# Minibinder substitutions against a Bacillus cereus group HPr family phosphocarrier protein

Target sequence: MQRIEINIHTTNGLHVRAAATLIAKLNTTIKDTRILKKIFILYKGKKSPIMSLLSIASFKIKKGDKFIIQFEEKVS

Starting binder: MSNIELRLVILEIAIDVLNDDGGVSILQIIDVVVKEFMDYISPKARKRVRRLVRKVKKTGSKKARKKVIRFLKRNARKKGVNFDDIYAALMQ

The predicted pose of the binder on its target:
């Protein structure tokens, strides 16, 4: 299990457009949906699949906050 | 994809999003938004949504984008959605 800590500095935080941009870039770059399904965002005790737009946007992560992207290592 | 490659890809994408330049088109954003609702729309209504999205892809117009949002608001059986946030995301 791997974790990346992300500091957010965008003016509006991780709002719907930023979340949709993140999801769009993941879809473009990672073609294996099995990998995408195992990527999660963690924020203040909440956990969401990274590909769930409205769930992520509901976290209301704001400028100056931190969140974690958690993903599984290599699928054998 | 190796663990190192996956970690670097995720980090690169997160950095791009955090710099507000994003690098994605409104057409990619609308695809993400629409996919969120597909499981909450009847099969017949899904055909209509796809047609409306094709209009957005052909014209790029704000009028066409508004039609997609209005249709989702009226036809998706998904509660607790803040459509003001969706409008803001698609109408910029």
């Amino acid at each position: 299990m791997q974790r990346i800590e992300i500091n957010i500095h965008t003016t509006n935080g991780l709002h719907v457009r930023a979340a949709a941009t993140l999801i769009a870039k993941l879809n473009t770059t990672i073609k294996d949906t099995r990998i995408l399904k195992k990527i999660f965002i963690l924020y203040k005790g909440k956990k969401s699949p990274i590909m769930s737009l409205l769930s992520i946007a509901s976290f209301k992560i704001k400028k100056g906050d931190k969140f974690i992207i958690q993903f599984e290592e290599k699928v054998s | 994809m190796s663990n190192i490659e996956l970690r670097l890809v995720i980090l690169e994408i997160a950095i791009d999003v955090l710099n507000d330049d994003g690098g994605v088109s409104i057409l990619q954003i609308i695809d993400v938004v629409v996919k969120e609702f597909m499981d909450y729309i009847s099969p017949k209504a899904r055909k209509r949504v796809r047609r409306l999205v094709r209009k957005v892809k052909k014209t790029g117009s704000k009028k066409a984008r508004k039609k997609v949002i209005r249709f989702l608001k009226r036809n998706a059986r998904k509660k607790g959605v803040n459509f003001d946030d969706i409008y803001a995301a698609l109408m910029q």

All structures and changes in binding described here came from computation, not from measurement.

## Binder helices 2 and 5

The first candidate was p.Glu36Trp, in helix 2. Glu36 lay against target Leu53 and Leu54 and hydrogen-bonded to the Leu53 backbone. Predicted binding was weaker than for the starting design, which remained the reference. The model could not place the variant reliably, possibly because the indole ring was too bulky for the site.

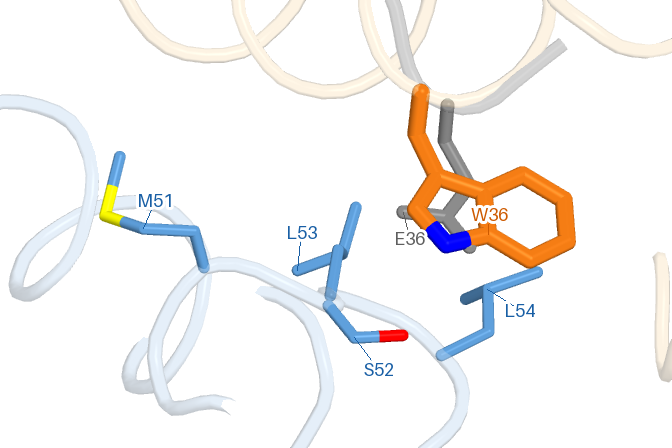
p.Glu36Trp beside target Leu53 and Leu54, with the old side chain gray, the new one orange and target residues blue. In every panel, a dashed line is a polar contact in that particular model; the text counts only contacts that most of the models share.

In helix 5, p.Ala89Lys replaced a small residue that rested on target Val16 and Arg17. It was predicted to be very harmful and was dropped. No dependable binding arrangement emerged. Lysine may have lacked room, and its positive charge would have sat near that of target Arg17.

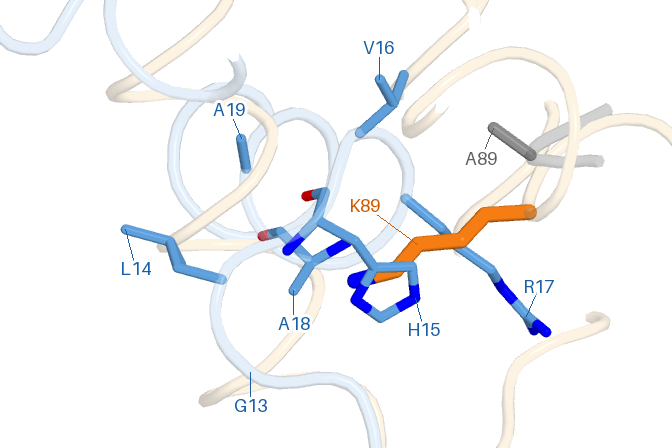
p.Ala89Lys, laid onto the earlier design's pose, near target Val16 and Arg17.

With p.Val32Gly, helix 2 lost a side chain that touched target Ala20, Ile23, Ala24 and Leu53. By the model, this candidate was less likely to bind, and it was set aside. Its position on the target was uncertain. Glycine probably left a nonpolar patch uncovered and may also have loosened the helix.

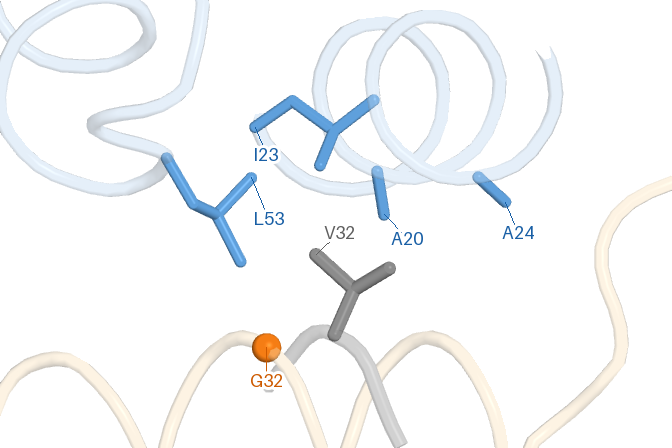
p.Val32Gly facing target Ala20, Ile23, Ala24 and Leu53.

The substitution p.Ile86Thr altered a helix 5 residue that only grazed target Leu54. It ranked far worse, leaving the reference unchanged. The complex could not be modelled convincingly, which so faint a contact did not explain. Isoleucine may have supported the binder's own fold better than the smaller, polar threonine.

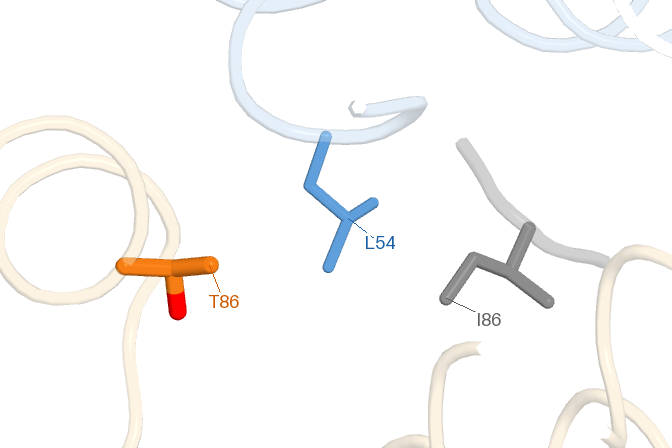
p.Ile86Thr, laid onto the earlier design's pose, near target Leu54.

## Helix 1, the C-terminus and helix 2

Next came p.Ile10Leu, in helix 1, where isoleucine sat against the target strand residues Ile4, Ile39, Ile69 and Phe71. It was predicted to improve binding and became the reference. Leu10 kept target Ile4, Ile39 and Phe71 but not Ile69, and binder Val81 lost touch with target Leu54. These losses did not account for the gain. Leucine may have fitted the hydrophobic surface more comfortably, and it generally suits helices better than the beta-branched isoleucine.

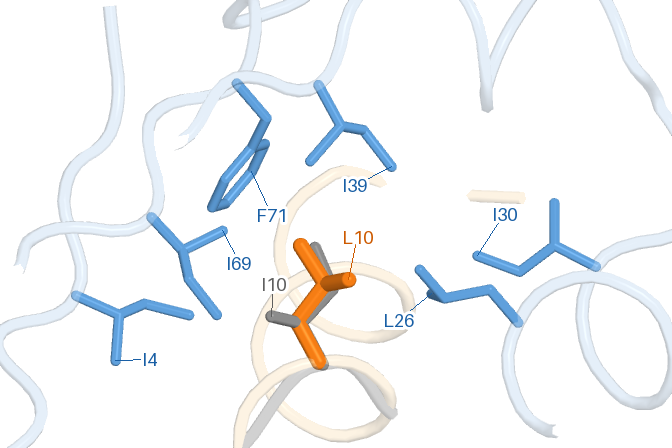
p.Ile10Leu among target Ile4, Ile39, Ile69 and Phe71.

At the binder's C-terminus, p.Gln92Ala shortened a residue that leaned on target Arg17. Predicted binding was about the same, and glutamine stayed. Alanine still reached target Arg17, suggesting that the glutamine amide contributed little.

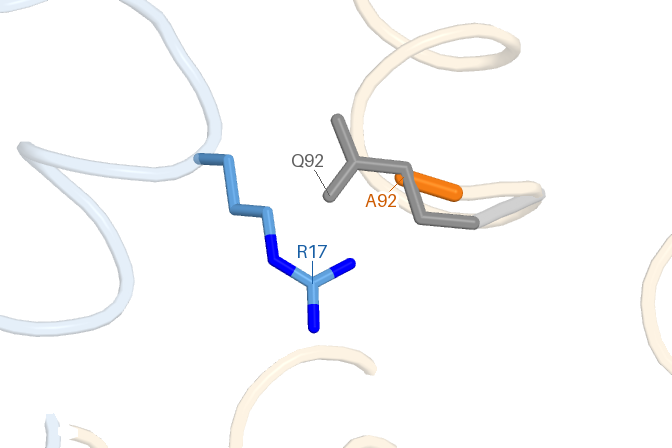
p.Gln92Ala next to target Arg17.

Back in helix 2, p.Glu36Ala removed the glutamate that touched target Leu53 and Leu54 and hydrogen-bonded to the Leu53 backbone. Predicted binding was much stronger, and this candidate took over as the reference. Ala36 touched only target Leu53. Elsewhere, binder Ile86 gained contact with target Val16, while binder Ala89 lost a backbone hydrogen bond to target Arg17. A small side chain probably let the helix settle against the target without crowding, and spared it the cost of holding a charge beside leucines.

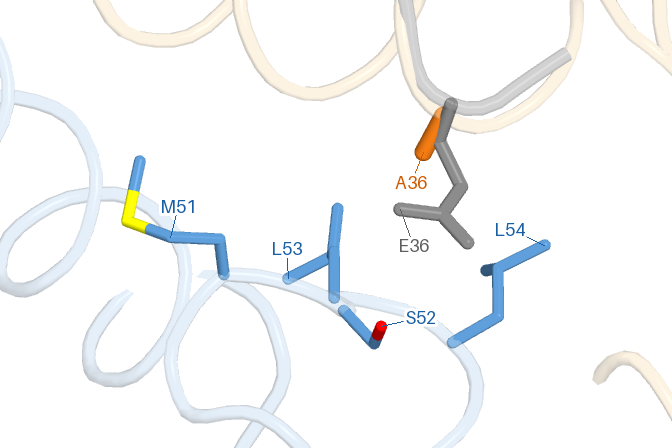
p.Glu36Ala beside target Leu53 and Leu54.

## Helix 1 and the loop after it

The substitution p.Leu10Lys put a charged residue where leucine met target Ile4, Ile39 and Phe71. It was predicted to impair binding, so Leu10 was retained. Lysine held on to target Ile4 alone, and the binder shifted. Binder Asn3 left target Glu73, binder Leu6 left target Ile35, and binder Arg7 lost its hydrogen bond to target Gln2. The hydrophobic site apparently could not accommodate a charge.

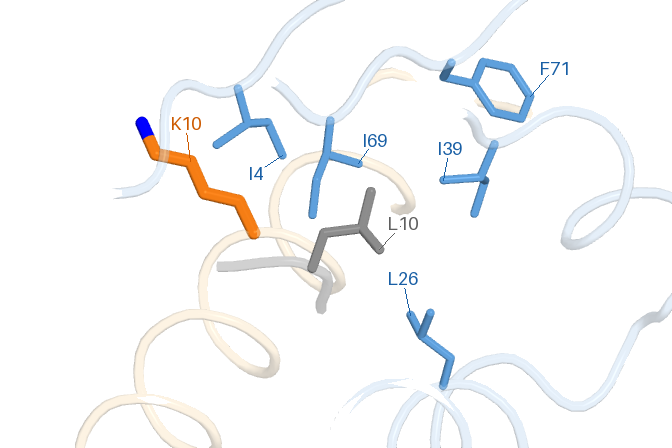
p.Leu10Lys near target Ile4, Ile39 and Phe71.

In the following loop, p.Gly22Ala added a methyl group to a residue whose backbone hydrogen-bonded to target Lys25. The candidate ranked better and was adopted as the reference. That hydrogen bond persisted, and binder Asn3 gained contact with target Phe71. However, binder Val9 parted from target Thr29, and binder Asp16 lost its packing and salt bridge with target Lys25. The contacts offered no clear explanation, though alanine may have stiffened the loop in a useful shape.

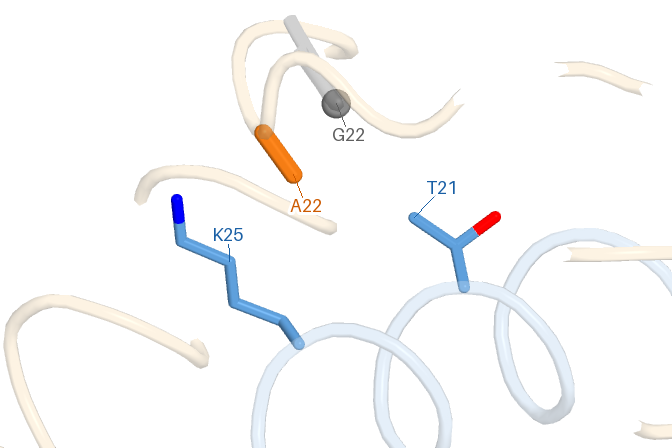
p.Gly22Ala near target Thr21 and Lys25.

Further along the loop, p.Ser25Thr changed a residue with no consistent target contact. It was predicted to be harmless but brought no gain, so serine stayed. Threonine made no lasting contact either, which probably explained the indifference, although binder Asn3 slipped off target Phe71.

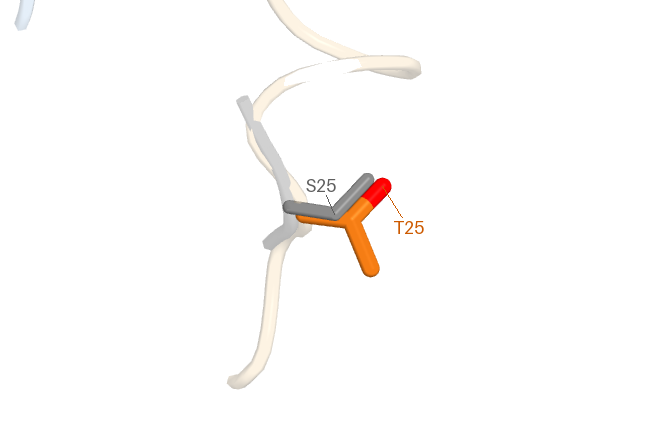
p.Ser25Thr, with no target residue close enough to be drawn.

## The two ends of the binder

The candidate p.Gln92Asn trimmed the terminal side chain that rested on target Arg17. Predicted binding hardly moved, and the reference stood. Asn92 showed a backbone hydrogen bond to target Arg17 in place of the packing, an exchange that seemed to matter little at a chain end.

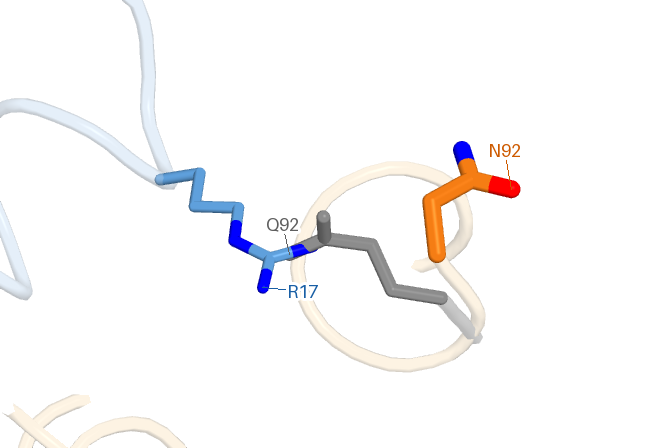
p.Gln92Asn next to target Arg17.

An aromatic ring replaced the same glutamine, still against target Arg17, in p.Gln92Tyr. By the model, it was about as likely to bind as the reference, and it was not kept. Tyrosine also lay against the arginine. With alanine, asparagine and tyrosine all tolerated, this position was probably too exposed or mobile to discriminate.

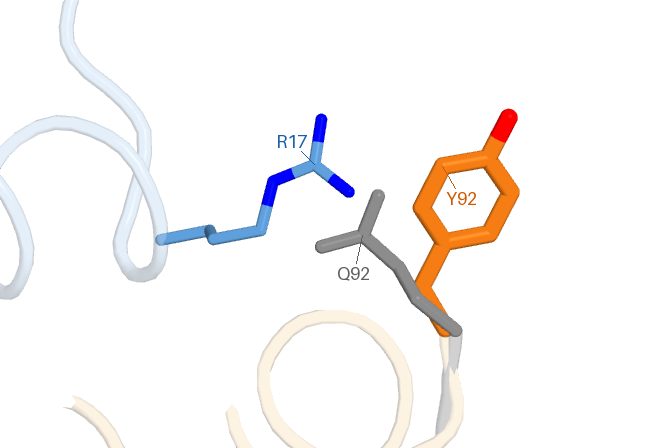
p.Gln92Tyr next to target Arg17.

Near the start of helix 1, p.Arg7Lys replaced an arginine that hydrogen-bonded to target Gln2 and the Arg3 backbone and lay across target Ile4 and Phe71. The candidate ranked about level, so arginine remained. Lysine kept the packing but neither hydrogen bond. Binder Tyr40 picked up target Leu54, and binder Ile13 lost target Leu26. The nonpolar stem common to both side chains may have mattered more than the bonds at the tip.

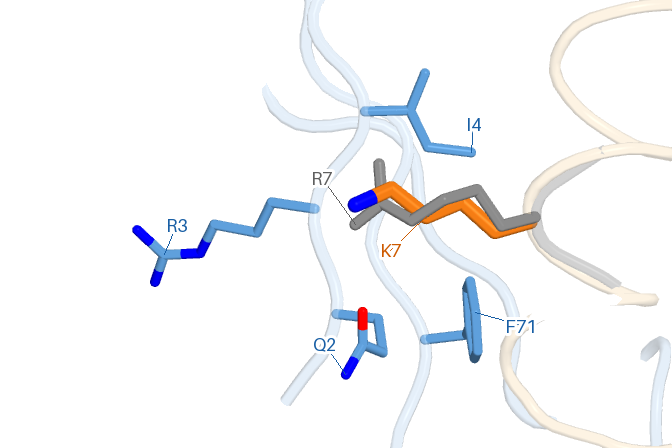
p.Arg7Lys beside target Gln2, Arg3, Ile4 and Phe71.

## Contacts from helices 5, 2 and 1

In p.Ala89Gly, helix 5 lost the methyl group of a residue that touched target Val16 and Arg17 and, in this reference, again made a backbone hydrogen bond to Arg17. Predicted binding was much weaker, and alanine stayed. Gly89 only brushed target Arg17. Binder Tyr40 gained target Leu54, while binder Asn3 lost target Phe71. Taken with the lysine result, this suggested a snug site that needed a small side chain, though glycine may also have destabilized the helix.

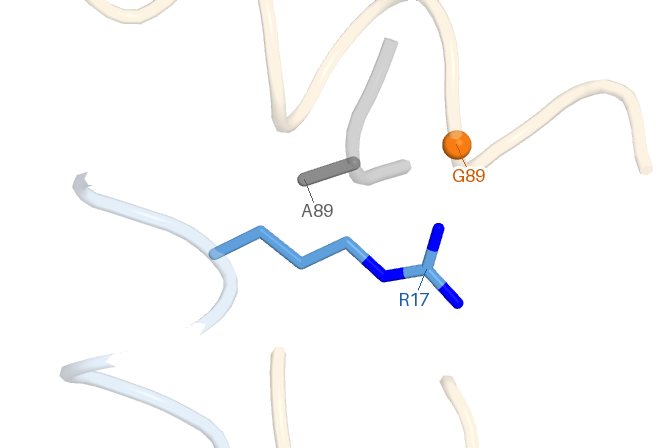
p.Ala89Gly near target Arg17, with the old binder laid onto the new pose.

The substitution p.Ala36Ser added a hydroxyl to the helix 2 residue touching target Leu53. It was predicted to be neutral and was not carried forward. Serine kept that contact, implying that modest polarity was acceptable in a small side chain.

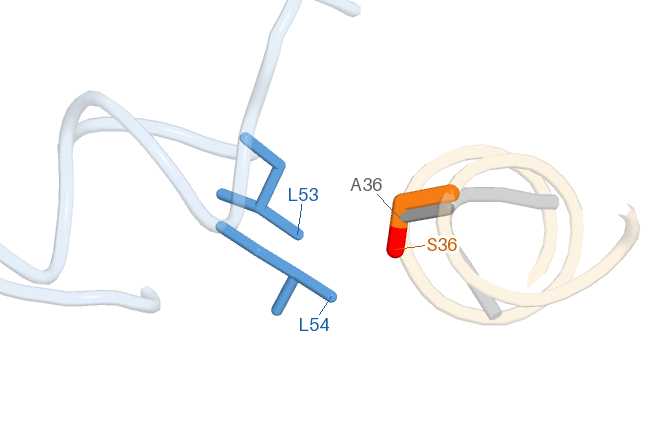
p.Ala36Ser beside target Leu53 and Leu54.

At the far end of helix 1, p.Leu18Lys replaced a leucine that lay on target Ile8 and Thr10. The model made this candidate less likely to bind, and the reference was unchanged. Lys18 touched target His9 instead, and contacts rearranged along the helix. Binder Asn3 traded target Phe71 and Glu73 for Gln2, and binder Leu6 lost target Ile35. Binder Leu10 and Leu11 gained target Ile69 and Ile4, respectively. Leucine had probably anchored this end of the helix through nonpolar packing that lysine could not reproduce.

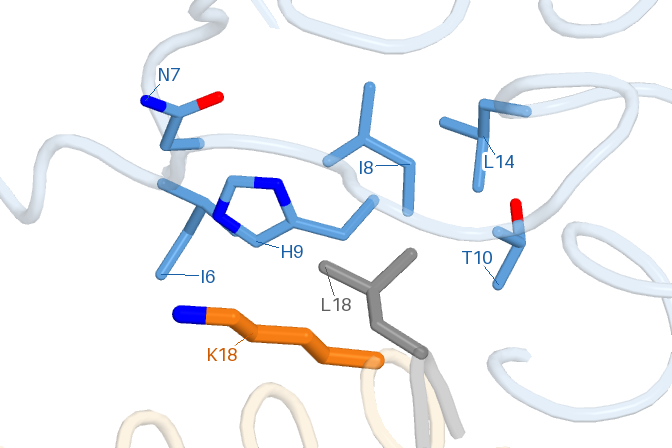
p.Leu18Lys near target Ile8, His9 and Thr10.

With p.Ala36Leu, a larger hydrophobic residue replaced the alanine against target Leu53. It was predicted to impair binding severely and was discarded. No trustworthy placement on the target was found. Since alanine and serine fitted, whereas glutamate, tryptophan and leucine each fared worse, size appeared to govern this position more than hydrophobicity did.

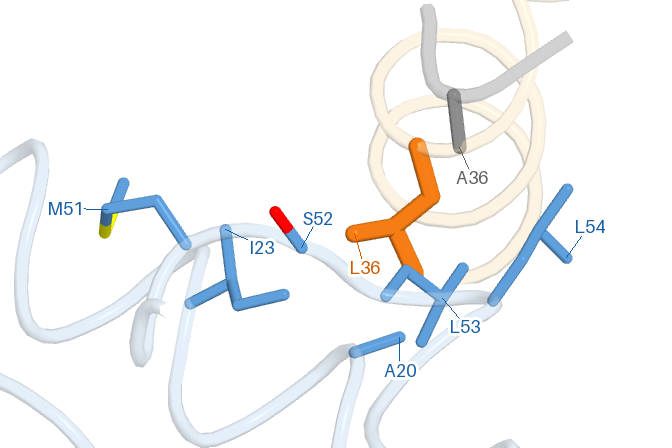
p.Ala36Leu, laid onto the earlier design's pose, near target Leu53 and Leu54.

## The final design and the target's preferences

The best design carried p.Ile10Leu + p.Gly22Ala + p.Glu36Ala. It ranked far better than the start, and its interface was predicted with confidence.

Final binder: MSNIELRLVLLEIAIDVLNDDAGVSILQIIDVVVKAFMDYISPKARKRVRRLVRKVKKTGSKKARKKVIRFLKRNARKKGVNFDDIYAALMQ

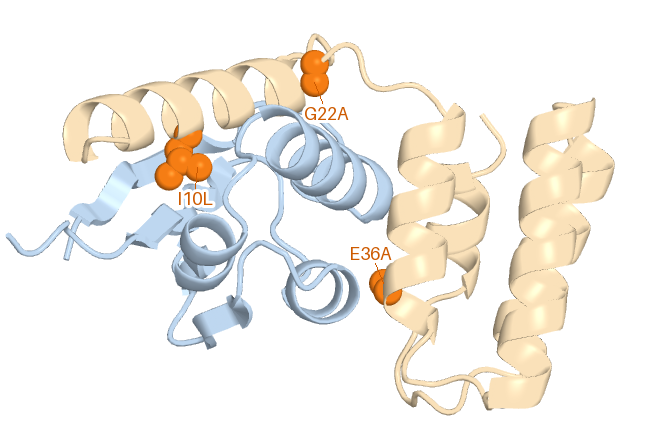
The final complex, with the target pale blue, the binder pale orange and the side chains that differ from the start as orange spheres.

The predictions favored a largely nonpolar interface. On helix 1, they preferred leucine at binder position 10, against target Ile4, Ile39 and Phe71, and retained leucine at position 18, against target Ile8 and Thr10. Lysine was unfavorable at both. In the next loop, alanine was preferred to glycine at binder position 22.

Against the target's helices, the predictions favored close matching of size. Binder position 36 needed alanine or serine beside target Leu53, and larger residues were best avoided even when hydrophobic. Binder position 89 suited alanine against target Val16 and Arg17, tolerating neither glycine nor lysine. Binder Val32 was worth keeping over target Ala20, Ile23 and Ala24, as was binder Ile86, despite its limited target contact. Binder positions 7, 25 and 92 accepted the substitutions tried, with no predicted advantage.